Nanobody design against a Chloroflexota thioredoxin-like protein

The target is a thioredoxin-like fold domain-containing protein from Chloroflexota: MTIIFSENLCCYSCLEFEMKSVKLFVCSGCSECEAAITFMEMWQQTHPNCDTQIVSIFDDPREVVILGIKSTPALVIDDELIGQELSVEALDRHLKQVFDIAT

The starting nanobody, numbered sequentially along its chain, is: QVQLQESGGGLVQAGGSLRLSCAASRSLTRPSATNWYRQPPGMQRELVATIKYDGSTSYADSVKGRFTISRDRARNTVYLQMNSLKPEDTGVYYCNAIEVRPGTSRFDTYWGQGTQVTVSS

Here is the predicted structure of the unmutated complex.
């Protein structure tokens, strides 16, 4: 199938690639945000199948309001609030649950 | 705690102008932002414009070039100047603020009660 879509290149990963939107909402002065940002930067490098963004609450105020985010760091996946005021441990646990769903 | 009060709504003919005001009961602290939303009849509330504490602004594509958000810090008031109004701009306009509690990971969200804008053809 991939050959049909891209100049005789096998785009197998494109066809199987599940583009999930992963957003980490942050603000300055947030005690857990620096560690969470570092973790998410590593997540982004190791999970190319995700569209990962680190977003200030002031750069996406619509989503902050709609999802009822009240604290940072907040994790949003495919426009669903997964958790907020997250430690790195909780952030890691949530991501594993969402992306490691299998048998 | 911040109370937000909108004013300046009303009935205007297409092509006309209105200026909305959002008065805050105190000055907002850094970091913060003030937003204007609108809710057209039978539709969901949508973001129209933002002014951040540092003065930077952004706009929805549907209002760029026609609407201007600005702030008078001395009066704790944010304005939305609406020019070249269209019937599609009809709705309830809401003022909203997001303010981070200094030194914490938490922030508060405040809403005004809304002001009706009706643009007749």
């Amino acid at each position: 199938m991939t050959i049909i879509f891209s100049e005789n290149l096998c785009c197998y990963s494109c066809l199987e690639f599940e583009m999930k939107s992963v957003k980490l909402f942050v603000c300055s002065g947030c005690s857990e945000c620096e560690a969470a940002i570092t973790f998410m930067e590593m997540w982004q490098q190791t999970h190319p199948n995700c569209d990962t963004q680190i977003v200030s609450i002031f750069d996406d105020p619509r989503e902050v309001v709609i999802l009822g985010i009240k604290s940072t760091p907040a994790l949003v996946i495919d426009d669903e609030l997964i958790g907020q005021e997250l430690s790195v441990e909780a952030l890691d646990r949530h991501l594993k649950q969402v992306f490691d769903i299998a048998t | 705690q911040v109370q937000l009060q909108e004013s300046g709504g009303g009935l205007v003919q297409a092509g006309g102008s209105l200026r909305l005001s959002c008065a805050a009961s105190r000055s907002l602290t850094r970091p913060s932002a003030t937003n204007w939303y609108r809710q057209p009849p039978g539709m969901q509330r949508e973001l129209v414009a933002t002014i951040k504490y540092d003065g930077s602004t952004s706009y929805a594509d549907s209002v760029k070039g026609r609407f201007t958000i600005s702030r008078d810090r001395a009066r704790n008031t944010v304005y939305l100047q609406m020019n070249s109004l269209k019937p599609e701009d009809t709705g309830v306009y809401y003022c909203n603020a997001i303010e981070v509690r200094p030194g914490t990971s938490r922030f508060d969200t405040y809403w005004g009660q809304g002001t009706q804008v009706t643009v007749s053809s």

All structures and outcomes here are computed predictions, and none has been tested experimentally.

The first mutant is Pro31Leu/Ser32Lys/Thr104Ile. In the nanobody's CDR1, Pro31 rests against target Phe58 and Ser32 grazes it, while Thr104 in CDR3 has no consistent partner. Predicted binding is much weaker than for the starting design. The mutant has no reliable placement on the target, and the fault cannot be assigned to any one change.

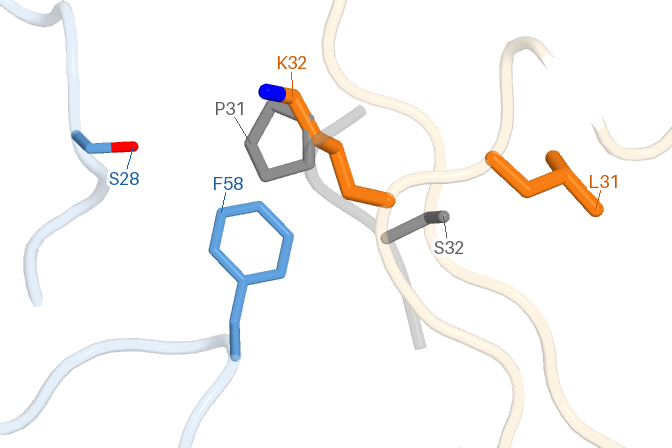
Pro31Leu and Ser32Lys beside target Ser28 and Phe58, with old side chains gray, new ones orange and target residues blue. These views use one predicted model apiece and draw its polar contacts as dashes; the text follows the consensus of the predictions, so the two can differ.

Phe107Glu replaces a CDR3 ring that lies against target Ile57, Val64, Ile69, Lys70, Ser71 and Thr72, while its backbone hydrogen bonds to that of Lys70. Computed binding drops sharply, and the complex is no longer modelled with confidence. A carboxylate probably pays heavily for shedding water in this largely hydrophobic pocket.

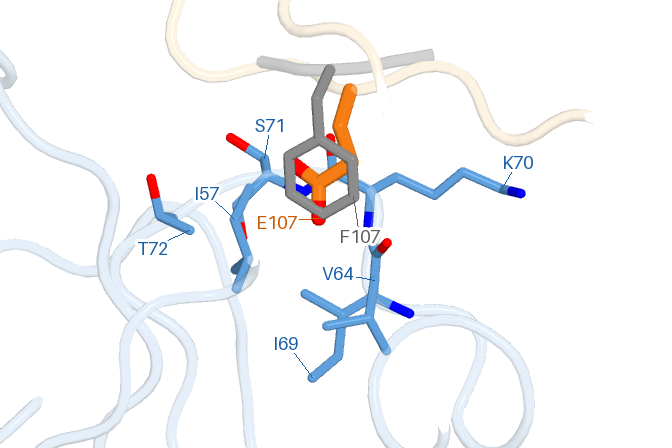
Phe107Glu among target Ile57, Val64, Ile69 and Lys70.

Pro31Ile changes only the proline that leans on target Phe58. Predicted binding is essentially unchanged, and the starting design stays. Isoleucine meets the same ring, so proline's rigidity seems dispensable, but another nonpolar side chain adds little.

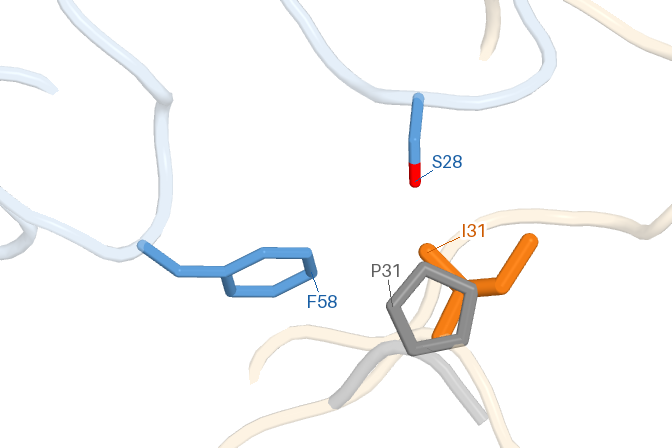
Pro31Ile near target Ser28 and Phe58.

Ile98Val/Gly103Arg/Ser105Asp alters CDR3. Ile98 touches target Phe58 and Pro61, Gly103 has no stable contact, and Ser105 hydrogen bonds to target Thr72 and Glu85. Predicted binding is greatly reduced, with no trustworthy arrangement to inspect. An aspartate near Glu85 could be repelled, though the shorter valine or the loss of glycine's flexibility might also be responsible.

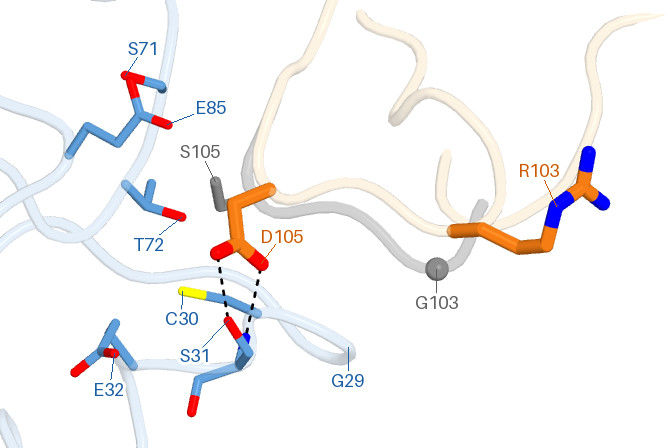
Gly103Arg and Ser105Asp near target Cys30, Glu32, Thr72 and Glu85.

Phe107Leu returns to the ring in the pocket around target Ile57, Val64 and Ile69. Computed binding goes up, making this the best design so far. Leucine keeps contact with Ile57, Ile69 and Lys70 and preserves the backbone hydrogen bond, while nanobody Ile98 now reaches Val64. The smaller hydrophobic side chain touches fewer residues but may let the loop settle more comfortably.

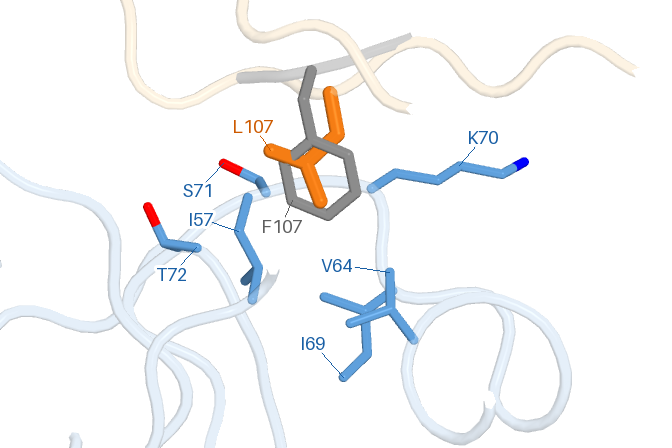
Phe107Leu with target Ile57, Val64, Ile69 and Lys70.

On that background, Pro31Glu puts an acid in place of the proline beside target Phe58. Predicted binding is stronger, and the change is carried forward. Glu31 still lies against Phe58 and adds a hydrogen bond to target Ser28, although nanobody Ser105 loses one to the Thr72 backbone. Glutamate plausibly suits this spot because its methylenes can cover the ring while its tip reaches the polar loop.

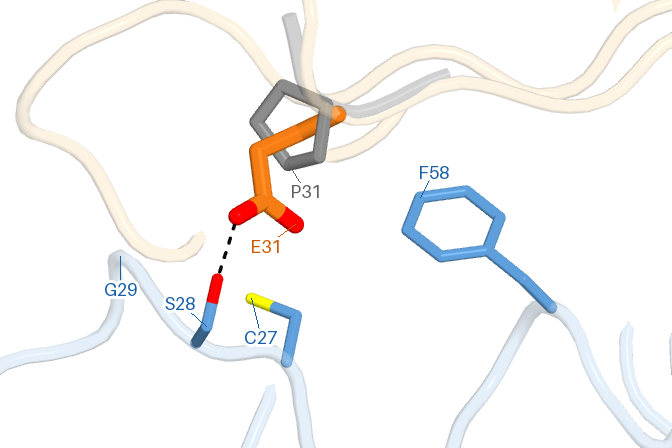
Pro31Glu beside target Ser28, Gly29 and Phe58.

Ile98Tyr enlarges a CDR3 residue that contacts target Phe58, Pro61 and Val64. The change is predicted to be harmful, so isoleucine stays. Tyrosine adds Val65 and a hydrogen bond to the Ile57 backbone, and nanobody Tyr37 and Thr50 gain contacts. However, nanobody Ala33 leaves Phe58, Asn35 leaves Pro61, and Tyr37 loses its hydrogen bond to the target Arg62 backbone. The bulky ring appears to shift the interface at its neighbors' expense.

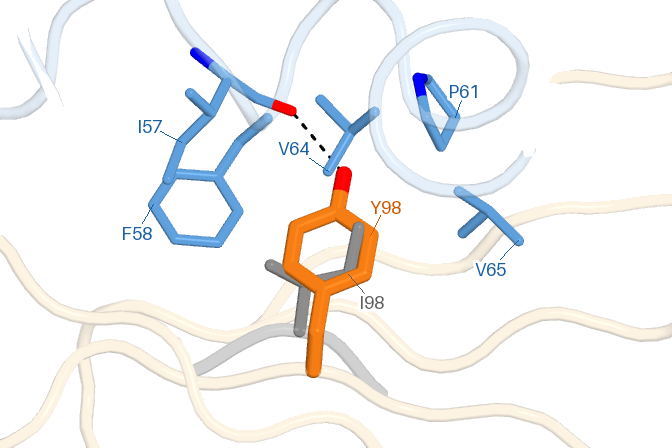
Ile98Tyr against target Ile57, Phe58, Pro61, Val64 and Val65.

Glu31Tyr exchanges the glutamate that bonds to target Ser28 and covers Phe58. Predicted binding is far weaker, and Glu31 is retained. Tyrosine touches both residues but makes no hydrogen bond. Since proline and isoleucine manage without that bond, the size of the loss suggests that the ring also fits poorly.

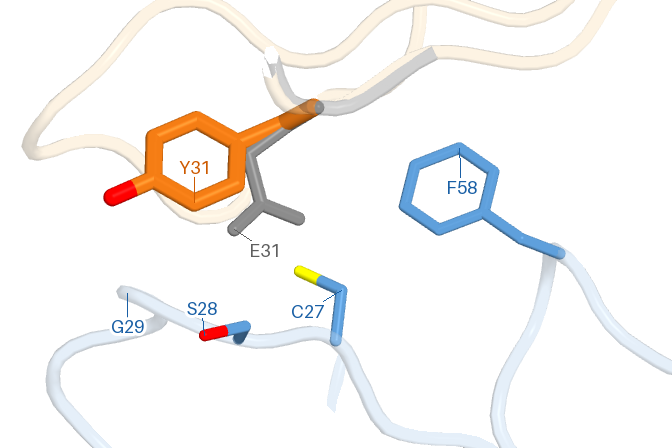
Glu31Tyr beside target Ser28, Gly29 and Phe58.

Thr29Tyr changes a CDR1 residue with no regular target contact. It is predicted to be harmless but brings no gain, and is left behind. Tyrosine finds no partner either, which probably explains the indifference, though nanobody Leu107 picks up target Ser71.

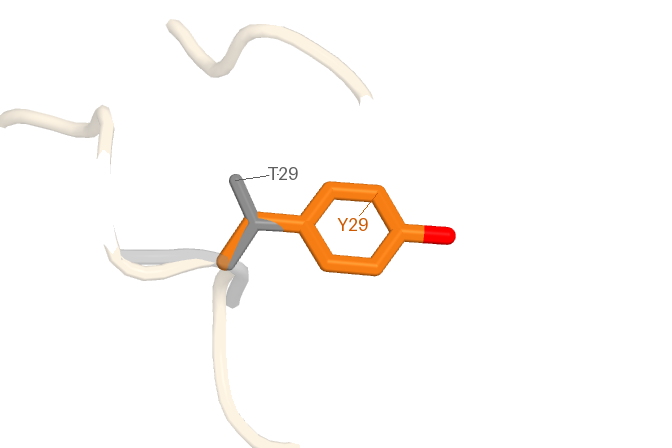
Thr29Tyr, with no target residue near enough to draw.

Ala33Val/Ser56Gly/Arg106Ile spans all three CDRs. Ala33 touches target Phe58, Ser56 makes no lasting contact, and Arg106, which pairs with target Glu85 in the starting design, by now only brushes Lys70 and Ser71. Predicted binding is improved, and all three changes enter the best design so far. Val33 sits against Phe58, Gly56 stays clear, and Ile106 remains marginal. Nanobody Ser105 regains its bond to the Thr72 backbone and Leu107 reaches Thr72, while Tyr37, Leu47 and Ile98 each give up a contact with the target's helical patch. Valine may cover Phe58 better, or removing a positive charge near Lys70 may help, but their effects are not separated.

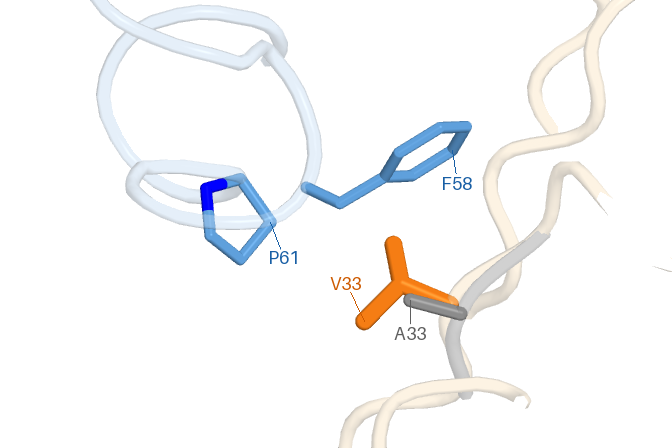
Ala33Val next to target Phe58 and Pro61.

Ser105Asn replaces a serine that now touches target Cys30 and hydrogen bonds to Ser71 and Thr72. Computed binding hardly moves, and serine is kept. Asparagine loses the Ser71 bonds but keeps the Cys30 contact and the bonds to the Thr72 backbone, suggesting that either small, neutral polar residue can serve.

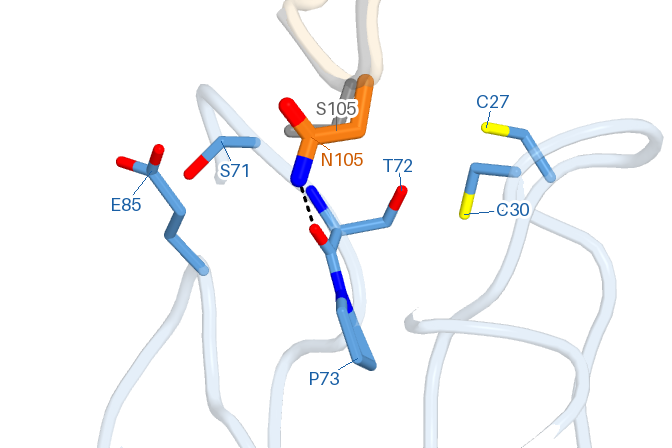
Ser105Asn near target Cys30, Ser71, Thr72 and Glu85.

Leu107Phe restores the original ring where leucine contacts target Ile57, Ile69, Lys70 and Thr72. Computed binding goes down, so leucine remains. Phenylalanine gains Val64 and Ser71, loses Thr72 and keeps the backbone bond to Lys70. Leucine is thus preferred in two backgrounds, probably for its shape, since the ring's wider reach does not pay.

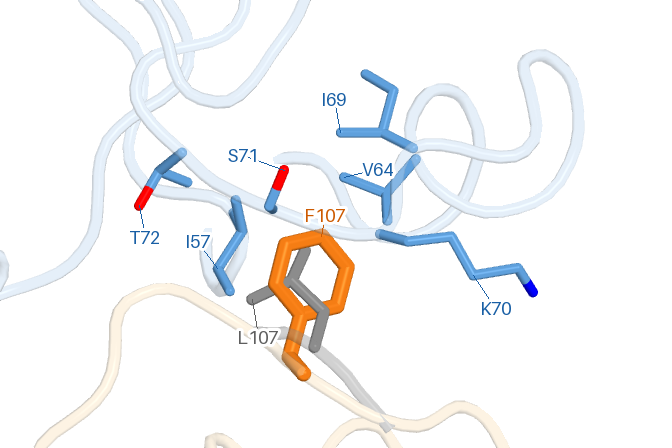
Leu107Phe among target Ile57, Val64, Ile69, Lys70 and Thr72.

Thr50Tyr enlarges a CDR2 residue that just skims target Pro61. Predicted binding is about the same, and the change is not adopted. Tyrosine lies against Pro61 and hydrogen bonds to the target Asp59 backbone, and nanobody Val33 also reaches Pro61. The contacts do not explain why these additions bring no benefit.

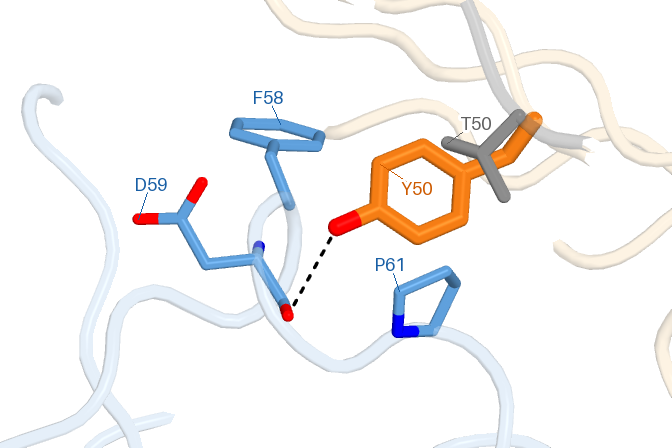
Thr50Tyr beside target Phe58, Asp59 and Pro61.

In Ser32Arg/Ser105Pro/Leu107Gln, the outgoing Ser32 grazes target Phe58, Ser105 bonds to Ser71 and Thr72, and Leu107 occupies the Ile57 and Ile69 pocket. Predicted binding falls steeply, no dependable complex emerges, and the mutant is dropped. Proline lacks a backbone NH to donate and glutamine brings polarity into the pocket. Either could unseat CDR3, and the arginine may contribute too.

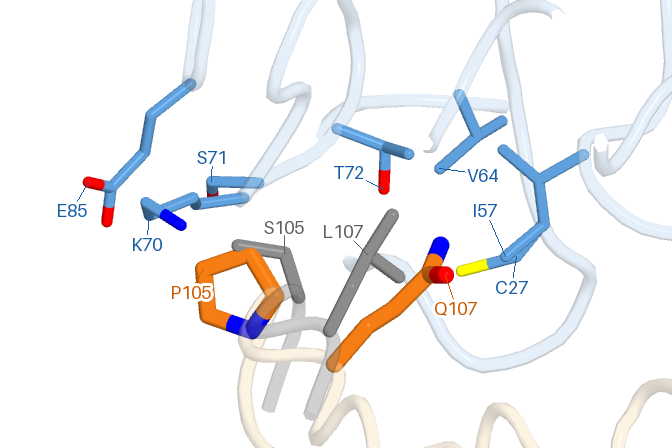
Ser105Pro and Leu107Gln, laid onto the earlier design's pose, near target Ile57, Lys70, Ser71 and Thr72.

Glu31Tyr/Lys52Pro/Thr104Tyr replaces Glu31, now bonded to target Ser28 and the Gly29 backbone; Lys52 in CDR2, which lies on Phe58 and forms a salt bridge with Asp59; and Thr104, which brushes Gly29. Predicted binding is much reduced, and none is kept. Tyr31 retains only Phe58, Pro52 scarcely reaches that ring, and Tyr104 merely skims Gly29 and Cys30. Nanobody Thr50 gains Pro61, but Ser105 loses its Ser71 bonds. Glu31Tyr is already costly alone, so the price of the broken salt bridge is uncertain.

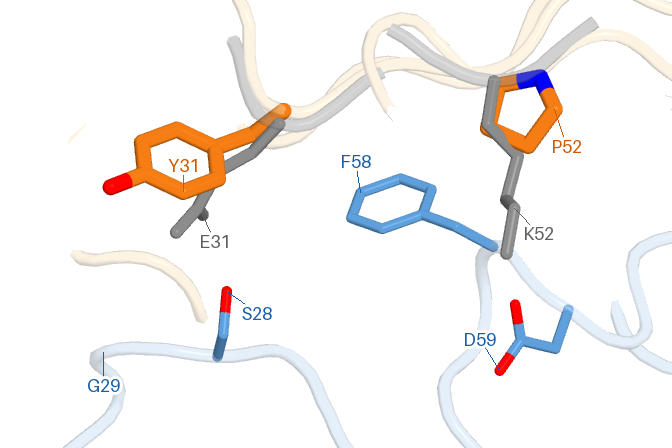
Glu31Tyr and Lys52Pro with target Ser28, Gly29, Phe58 and Asp59.

Asn96Thr/Ser105Arg/Ile106Leu lies within CDR3, where Asn96 grazes target Val65, Ser105 bonds to Ser71 and Thr72, and Ile106 lightly touches Lys70 and Ser71. Computed binding goes down a long way, and the mutant is set aside. Thr96 has no steady contact and Leu106 stays peripheral. Arg105 reaches target Cys30, Glu32 and Thr72 and forms a salt bridge with Glu85, but of serine's hydrogen bonds only the backbone pairing with Thr72 survives. An exposed salt bridge may be poor compensation for those close bonds, although the other changes could share the blame.

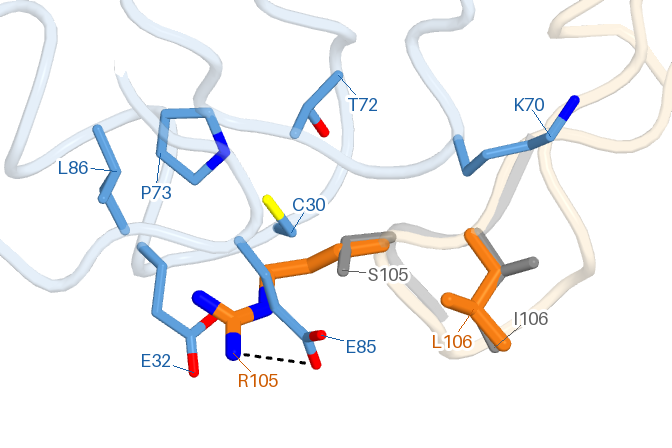
Ser105Arg and Ile106Leu near target Glu32, Lys70, Thr72 and Glu85.

Ile106Thr changes only the residue at the fringe of target Lys70 and Ser71. Predicted binding is effectively unchanged, and isoleucine stays. Threonine makes the same faint contacts, so this position apparently need not be hydrophobic.

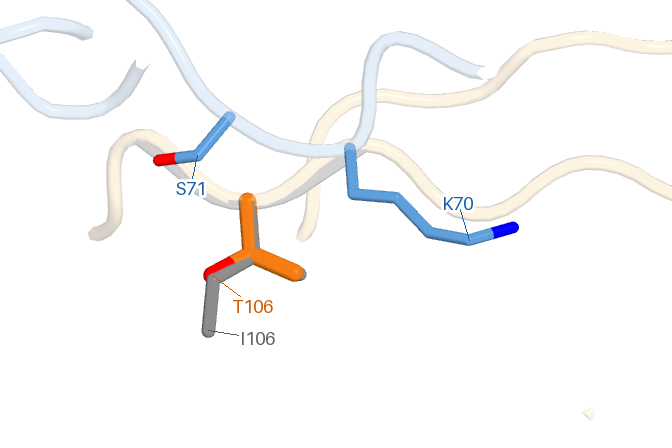
Ile106Thr beside target Lys70 and Ser71.

The best design overall carries Pro31Glu/Ala33Val/Ser56Gly/Arg106Ile/Phe107Leu. Its interface is confidently modelled, and its predicted binding is far stronger than at the start. Its sequence is: QVQLQESGGGLVQAGGSLRLSCAASRSLTRESVTNWYRQPPGMQRELVATIKYDGGTSYADSVKGRFTISRDRARNTVYLQMNSLKPEDTGVYYCNAIEVRPGTSILDTYWGQGTQVTVSS

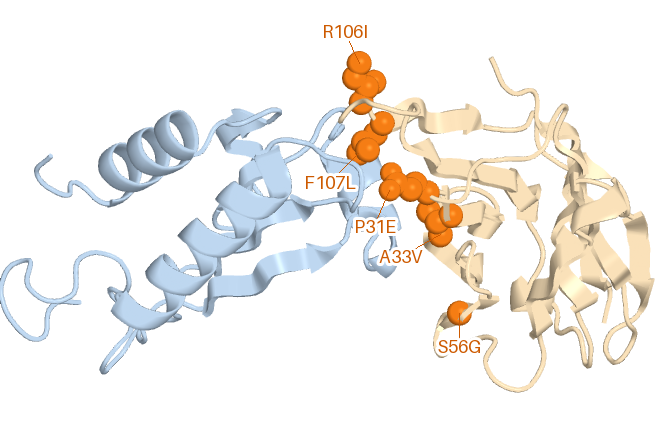
The final complex, with the target pale blue, the nanobody pale orange and side chains that differ from the start as orange spheres.

The predictions favor a binder that covers the target's hydrophobic helical patch and pairs with the backbone of the adjoining loop. Nanobody position 107 does best with leucine, nestled against target Ile57 and Ile69 and backbone-bonded to Lys70, while position 105 suits a small, neutral polar residue that bonds to Thr72. Position 31 favors glutamate, bridging target Phe58 and the loop at Ser28 and Gly29. Nanobody Val33, Lys52 and Val100 also surround Phe58, with Lys52 pairing with Asp59, while Asn35, Leu47, Ile98 and Trp111 cover target Pro61, Arg62, Val64 and Val65. Of these supporting positions, only 98 is varied alone, and it prefers isoleucine to tyrosine.

The predictions argue against tyrosine at nanobody positions 31 and 98, against phenylalanine and especially glutamate at 107, and, less certainly, against a charge or proline at 105. Positions 29, 50 and 106 tolerate the single changes tried. Throughout, a side chain that fits without disturbing its neighbors appears to matter more than one that simply touches more of the target.